# Designing a minibinder against a Paenibacillus polyketide cyclase

Target sequence: MTTIQNSIWIQADRNTVFDRTNDIAGWTDLFTEYKETRVLEQGESYIRFELTTFPEPNRPSRSWTSERWLDRPNFRITARRLAPLLPFKHMNLEWLYEEQGEGTYMTWIQEFEVDPVSGLTAEQVEAHLNRTTKEQMEAVKLNIEKLRIRS

Starting minibinder: MSERQRAVLEELERRAKSPEELDAFNASLEFYADNEPLIEAVARFLEALGDREIDEEEFFRFLREFNRRNQ

Folding the sequences together gives this model.
């Protein structure tokens, strides 16, 4: 079992950051890695959805289903990856949003176990996820702040 | 190198028996991006198969062995 944590400060109010980062249909513009999203089920505090990544010259495109529970009063998300789970036995996420100065301190926590059938080590997956998570958090920050400035 | 890697990934896609099998192969390969030794090893694995179908268990065993030797 491995847990990683990454945080970033975004110059936007917490309600805006929360709403933008939980608008699944908007993830194709908010993140740089997602080619397509598809909402499968949506309630007031729950979303189940499918993600598809862009094919990269040196990385294959992948698709998987996830679900998340939204706790807006506490500015907290819990989520988990559904099928296909490979290379994981499980992948659970928690997102936290705290007011900090004139902006929002957003924290992404990922807790996972690598399936040994994959041939990957926890260290390989951890290093990859930390790198890609930081890249995507920077993209999210830029895209949210860009829209805030325009408005 | 990106052309070599792309060719290997495309060959895996062509040889996979189903979208589910391709996803299983790609689940591990995603995390080996820019690993030139692995890409060459996968190419050799595919070449050795000739026209045979990919045995999923054989492929994952090959990946585990590669990783063990390169730790």
């Amino acid at each position: 079992m491995t847990t990683i944590q990454n945080s970033i400060w975004i110059q936007a109010d917490r309600n805006t950051v929360f709403d933008r980062t939980n608008d699944i249909a908007g993830w194709t513009d908010l993140f740089t890695e997602y080619k397509e999203t598809r909402v499968l089920e949506q309630g007031e505090s729950y979303i189940r959805f499918e993600l598809t990544t862009f094919p990269e010259p040196n990385r294959p495109s992948r698709s998987w289903t996830s679900e998340r529970w939204l706790d807006r009063p506490n500015f907290r998300i819990t989520a988990r990856r559904l099928a296909p789970l490979l290379p994981f036995k499980h992948m659970n996420l928690e997102w936290l949003y705290e007011e900090q100065g004139e902006g929002t301190y957003m924290t992404w926590i990922q807790e996972f176990e690598v399936d040994p059938v994959s041939g990957l080590t926890a260290e390989q997956v951890e290093a990859h996820l930390n790198r890609t998570t930081k890249e995507q958090m920077e993209a999210v920050k830029l895209n949210i702040e860009k829209l805030r400035i325009r408005s | 190198m990106s052309e070599r890697q792309r060719a290997v990934l495309e060959e895996l896609e062509r040889r996979a028996k189903s979208p589910e099998e391709l996803d299983a192969f790609n689940a591990s390969l995603e995390f080996y991006a820019d690993n030139e030794p692995l890409i060459e090893a996968v190419a050799r694995f595919l070449e050795a198969l000739g026209d045979r179908e990919i045995d999923e268990e054989e492929f994952f065993r090959f990946l585990r062995e590669f990783n063990r030797r390169n730790q």

All structures and binding effects described here are computed predictions, not measurements.

## Ala33 to Glu, Leu63 to Val

The binder's loop residue Ala33 rests against target Asn58 and Arg59, while its Leu63, in helix 4, grazes target Ser118. Substituting both is predicted to stabilize the complex greatly, and this candidate becomes the template. Glu33 forms salt bridges with target Arg59 and Arg131 and hydrogen-bonds to His128, while Val63 meets target Gly119. An acid plausibly suits this basic patch, though either substitution could contribute.

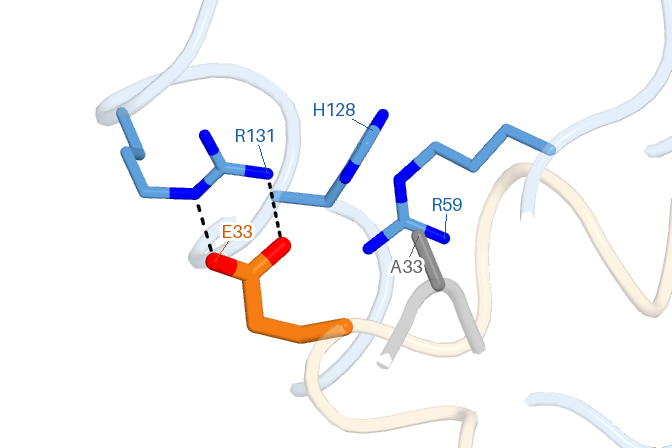
Ala33 to Glu beside target Arg59, His128 and Arg131, with the old side chain gray, the new one orange and target residues blue. In every panel, a dashed line is a polar contact in that particular model; the text follows the consensus of the predictions, so the two can differ.

## Ser28 to Gly, Phe60 to Leu, Arg64 to Lys

Binder Ser28 hydrogen-bonds to the target's Ser118 backbone, and binder Phe60 and Arg64 contact target Val117 and Gly119, respectively. The candidate is predicted to bind far worse and has no reliable placement. Glycine may loosen helix 2, and the smaller helix 4 side chains may fit less well.

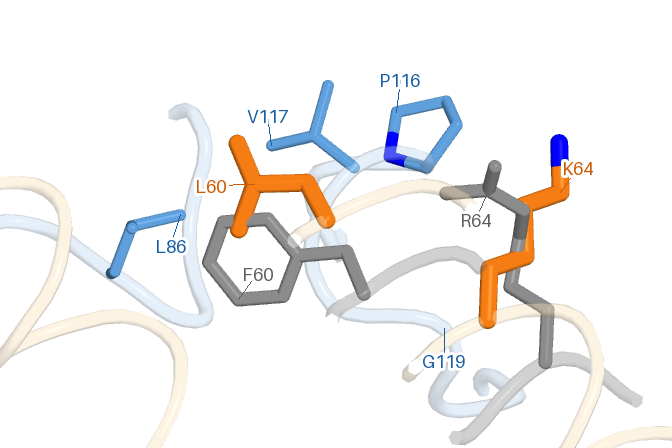
Arg64 to Lys and Phe60 to Leu near target Leu86, Pro116, Val117 and Gly119.

## Glu33 to Arg, Arg64 to Ile

Binder Glu33 pairs with target Arg59 and Arg131, and binder Arg64 lies against target Gly119. These substitutions are predicted to destabilize the complex severely, leaving its arrangement uncertain. Repulsion between Arg33 and the target's arginines is one possible cause.

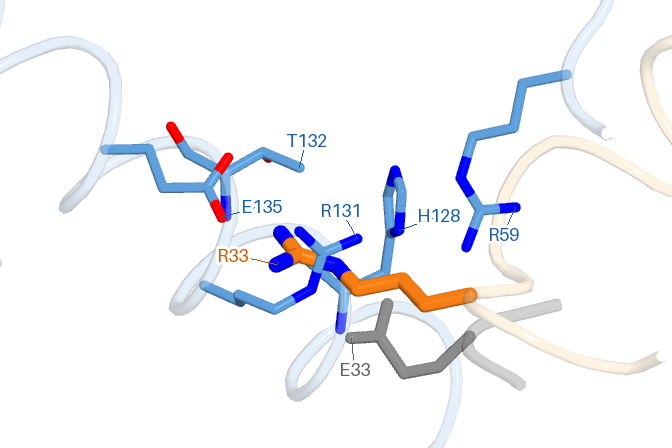
Glu33 to Arg, overlaid on the template's pose, near target Arg59, His128 and Arg131.

## Gln5 to Thr, Tyr32 to Asp

Binder Gln5 skims target Pro57 and Asn58. Binder Tyr32 contacts target Leu120 and makes a backbone hydrogen bond with Arg59. Predicted binding is much worse. Thr5 reaches Asn58, while Asp32 keeps the hydrogen bond but loses Leu120, perhaps because a charged group makes a poor neighbor for leucine.

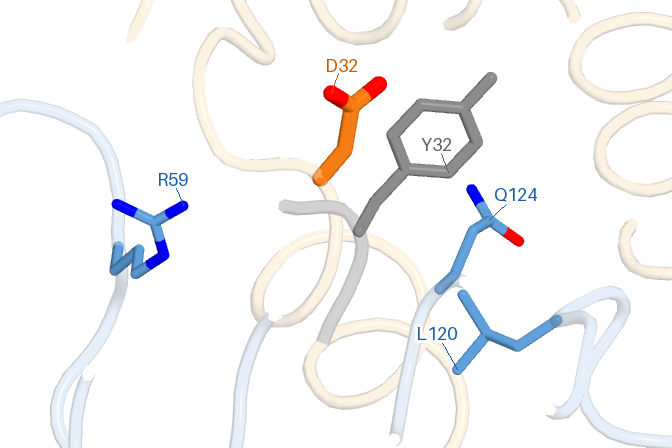
Tyr32 to Asp beside target Arg59, Leu120 and Gln124.

## Tyr32 to Gly, Asn35 to Gln

Binder Tyr32 touches target Leu120, and the binder's loop residue Asn35 hydrogen-bonds to target Asn58. This pair is predicted to destabilize the complex. Gln35 still bonds to Asn58, but Gly32 hardly reaches Leu120, and binder Asp23 loses its salt bridge to target Arg62. A flexible glycine may unsettle helix 2.

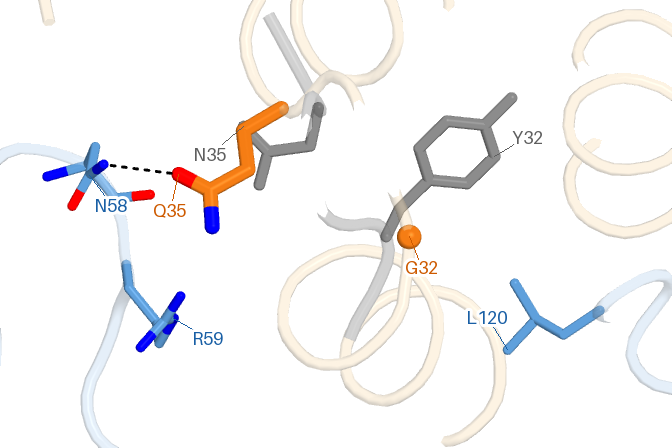
Asn35 to Gln and Tyr32 to Gly near target Asn58, Arg59 and Leu120.

## Tyr32 to His, Glu33 to Pro

Both binder residues engage target Arg59, with Tyr32 also touching Leu120 and Glu33 reaching His128 and Arg131. The resulting candidate is predicted to bind far worse. His32 retains Leu120, but Pro33 trades the salt bridges for a backbone hydrogen bond with target Asn58. Proline's rigidity may distort the loop.

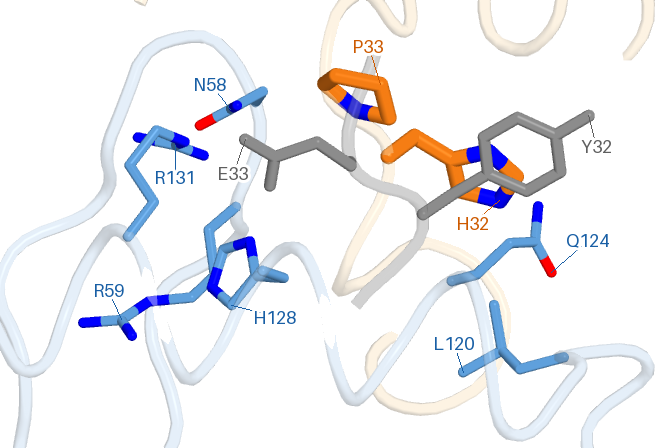
Glu33 to Pro and Tyr32 to His near target Arg59, Leu120, His128 and Arg131.

## Glu33 to Lys, Arg64 to Lys

Lysines replace binder Glu33, the partner of target Arg59 and Arg131, and binder Arg64, which meets target Gly119. A large destabilization is predicted, with no dependable binding geometry. Positive charge at 33 is again suspect, but so is losing Arg64.

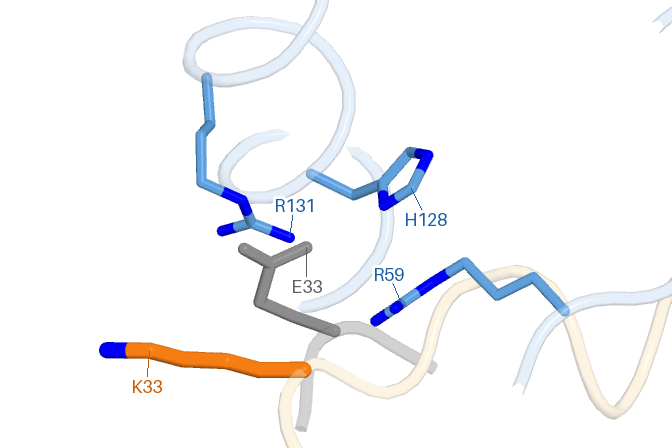
Glu33 to Lys beside target Arg59, His128 and Arg131.

## Ser2 to Gln, Leu9 to Gln, Asn35 to Ser

Binder Ser2 touches target Pro57, binder Leu9 lies along target Asn58 to Pro60, and binder Asn35 bonds to Asn58. The candidate is predicted to bind much worse and cannot be placed with confidence. All three substitutions face one target loop, where a polar Gln9 may sacrifice useful hydrophobic contact.

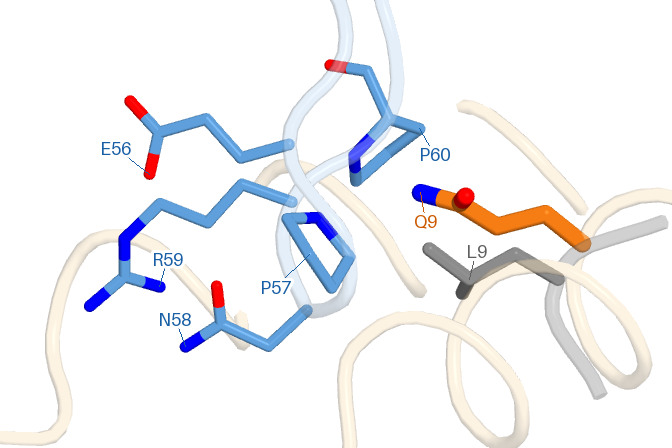
Leu9 to Gln, overlaid on the template's pose, along target Glu56 to Pro60.

## Ser28 to Val, Phe31 to Met

In helix 2, binder Ser28 bonds to the target's Ser118 backbone, while binder Phe31 nestles among target Pro87, Phe88, Val125, His128 and Leu129. Together the substitutions are predicted to stabilize the complex, giving a new template. Val28 exchanges the hydrogen bond for contact with Ser118 and Leu120, and Met31 keeps the ring's nonpolar partners. Added hydrophobic contact and a more adaptable side chain may both help.

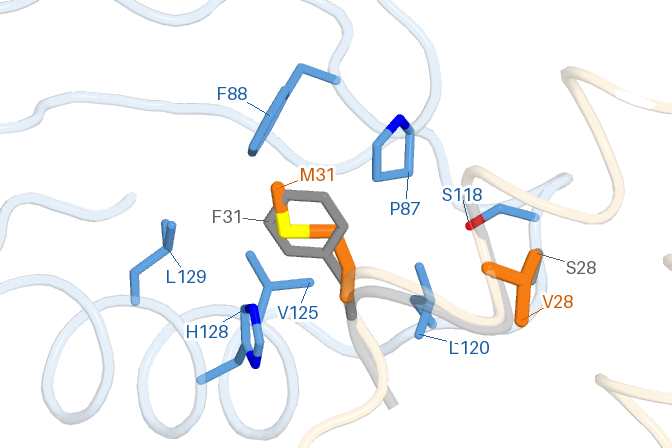
Phe31 to Met and Ser28 to Val among target Pro87, Phe88, Ser118, Leu120 and Val125.

## Gln5 to Phe, Arg6 to Gln

In helix 1, binder Gln5 rests on target Asn58, and binder Arg6 shares a backbone hydrogen bond with target Pro57. The prediction is for far worse binding. Phe5 stays on Asn58, but the Pro57 bond disappears and binder Leu9 loses target Asn58 and Arg59, suggesting that the helix sits differently.

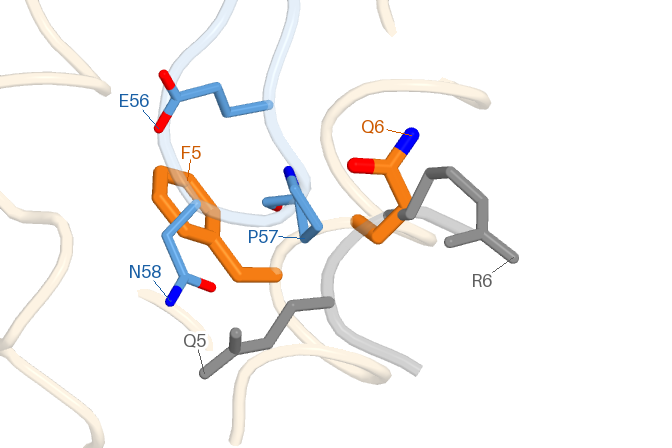
Gln5 to Phe and Arg6 to Gln beside target Glu56, Pro57 and Asn58.

## Gln5 to Phe, Leu9 to Val, Tyr32 to Ile

Binder Gln5 and Leu9 both contact target Asn58, while binder Tyr32 engages target Arg59, Leu120 and Gln124. This candidate is predicted to bind better and takes over as the template. Phe5 and Val9 now meet target Pro60, and binder Asp34 gains a salt bridge to target Arg131. The smaller Val9 may let Phe5 settle against the proline. Ile32 only brushes Leu120, so strong contact there appears unnecessary.

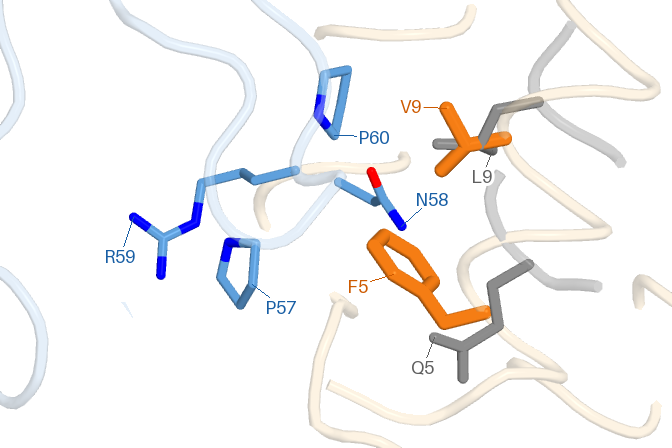
Leu9 to Val and Gln5 to Phe along target Pro57 to Pro60.

## Asp34 to Asn, Asn35 to Tyr

Binder Asp34 pairs with target Arg131, whereas binder Asn35 only grazes target Gln124. The substitutions are predicted to destabilize the complex markedly. Neither new residue holds a lasting target contact, and binder Arg64 loses its hydrogen bonds to the target's Pro116 and Val117 backbone. The missing charge may matter, as may tyrosine's bulk.

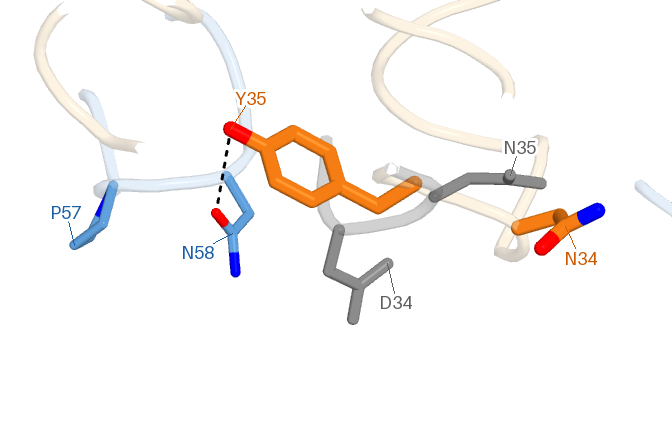
Asp34 to Asn and Asn35 to Tyr, with target Pro57 and Asn58.

## Arg6 to Gln, Glu33 to Ala

Binder Arg6 now just skims target Asn58, while binder Glu33 still pairs with target Arg59 and Arg131. Predicted binding is essentially unchanged, and the template stays. Gln6 makes only glancing contact, and Ala33 rests on Asn58. The Glu33 salt bridges seem dispensable here, possibly because the template also has Asp34 to engage Arg131.

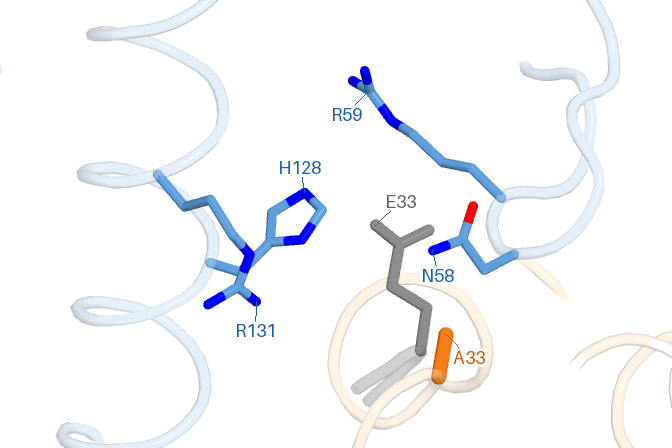
Glu33 to Ala near target Asn58, Arg59, His128 and Arg131.

## Arg4 to Ala, Glu33 to Ala

Binder Arg4 has no persistent target contact, unlike Glu33 with its bridges to target Arg59 and Arg131. Replacing both leaves predicted stability about the same. Ala4 stays clear of the target and Ala33 again touches target Asn58, supporting the idea that a small neutral residue is tolerated at 33.

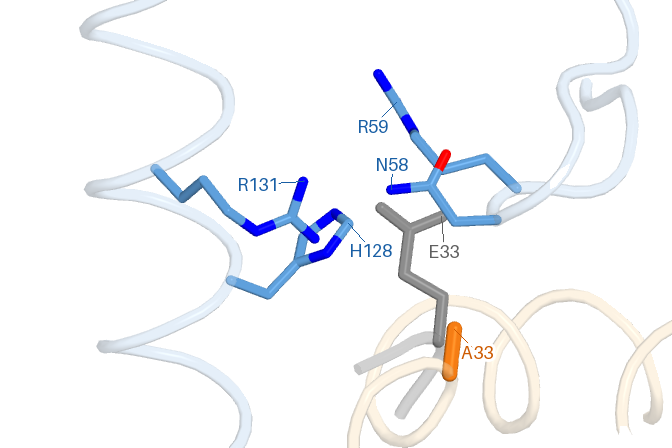
Glu33 to Ala, with target Asn58, Arg59, His128 and Arg131.

## Asn26 to His, Glu33 to Ala

Binder Asn26, in helix 2, lies against target Pro60 and Arg62, and binder Glu33 pairs with target Arg59 and Arg131. The candidate is predicted to bind about as well as the template. His26 keeps the same neighbors, while binder Glu30 picks up a salt bridge to Arg59, perhaps compensating for Glu33.

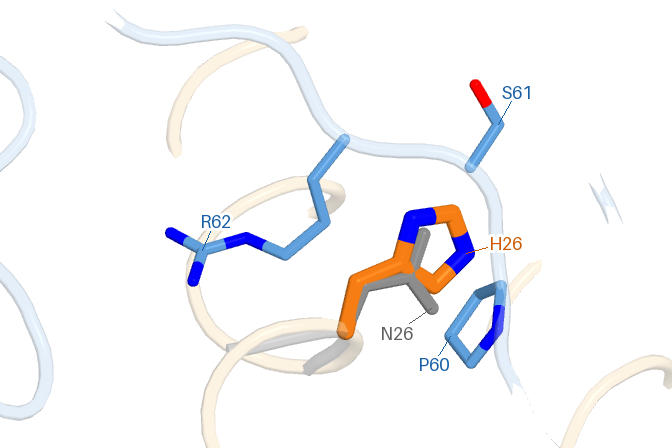
Asn26 to His beside target Pro60, Ser61 and Arg62.

## Met1 to Gln, Ala27 to Arg, Asp34 to Arg

Binder Met1 has no stable target partner, binder Ala27 sits against target Leu86, and binder Asp34 pairs with target Arg131. A severe destabilization is predicted, with no trustworthy pose. Arg27 may crowd a nonpolar contact, and Arg34 could repel its former partner.

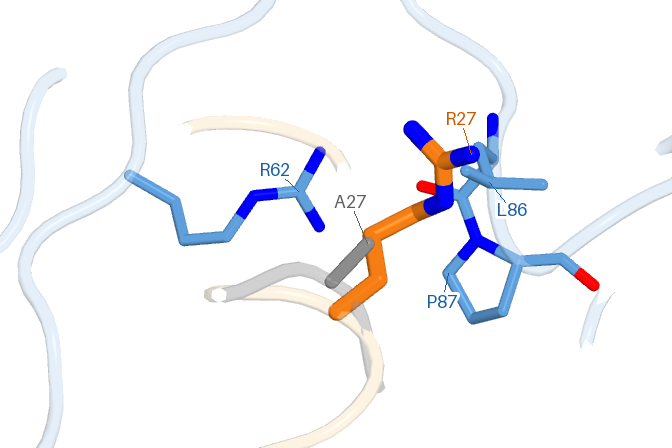
Ala27 to Arg, overlaid on the template's pose, near target Arg62, Leu86 and Pro87.

## Arg6 to Gln, Asn26 to Tyr

Binder Arg6 brushes target Asn58, and binder Asn26 contacts target Pro60 and Arg62. No appreciable change in binding is predicted. Gln6 meets Asn58 and Tyr26 extends to target Ser61, so there seems to be room for a ring but little reward.

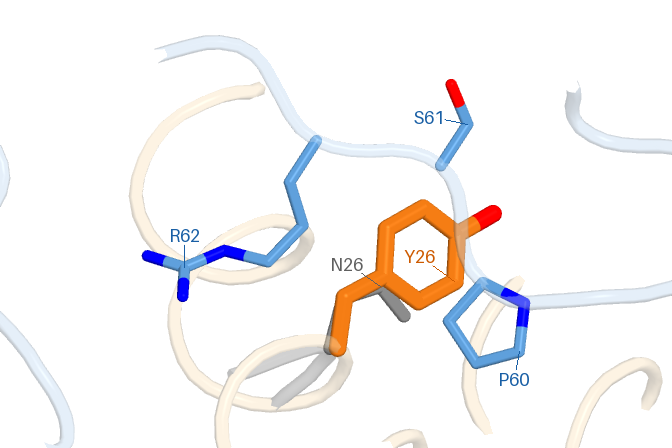
Asn26 to Tyr beside target Pro60, Ser61 and Arg62.

## Met1 to Ser, Ala24 to Tyr

Binder Met1 makes no lasting target contact, and binder Ala24 scarcely reaches target Leu86. Predicted stability holds roughly level, so the template is retained. Ser1 remains free and Tyr24 leans on Leu86, a contact that may be too peripheral to matter.

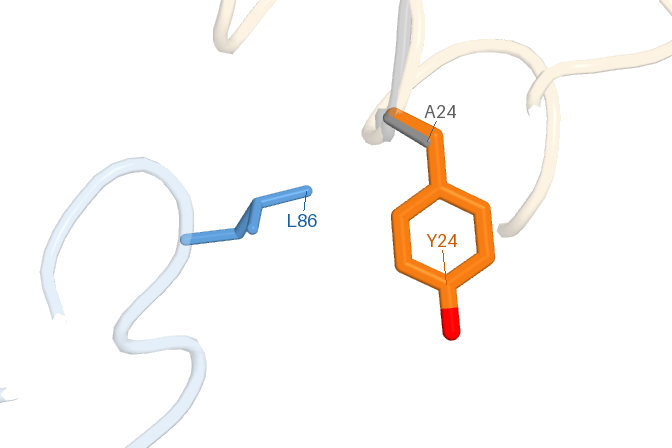
Ala24 to Tyr beside target Leu86.

## The final design

The best design is the template with Phe5, Val9, Val28, Met31, Ile32, Glu33 and Val63. It is predicted to bind far better than the starting minibinder, with a confidently modelled interface.

Final sequence: MSERFRAVVEELERRAKSPEELDAFNAVLEMIEDNEPLIEAVARFLEALGDREIDEEEFFRFVREFNRRNQ

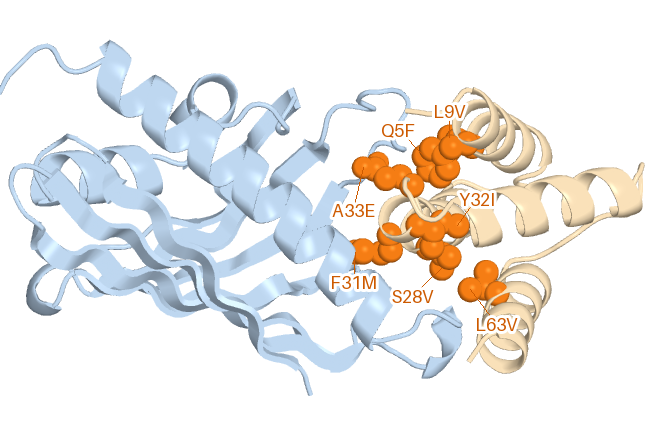
The final complex, with the target pale blue, the binder pale orange and side chains that differ from the start as orange spheres.

## What this target wants

The predictions favor a nonpolar face on binder helix 2: a small Ala27 against target Leu86, Val28 against Leu120, and Met31 among Pro87, Phe88 and Val125. In binder helix 1, they favor Phe5 together with Val9 over target Pro60.

Around this core, acids suit the target's arginines. Binder Asp23 and Glu30 pair with Arg62, Asp34 with Arg131, and Glu33 with Arg59 and Arg131, although alanine serves about equally at 33 in the final template. In binder helix 4, Phe60, Val63, Arg64 and Asn67 hold the target stretch from Pro116 to Gln124, with the last two supplying hydrogen bonds.

Predicted losses argue against positive charge at binder positions 27, 33 and 34, proline at 33, glycine in helix 2, polar replacements at 9 and 32, and replacing Arg64. Every candidate combines substitutions, so these preferences remain inferences rather than isolated effects.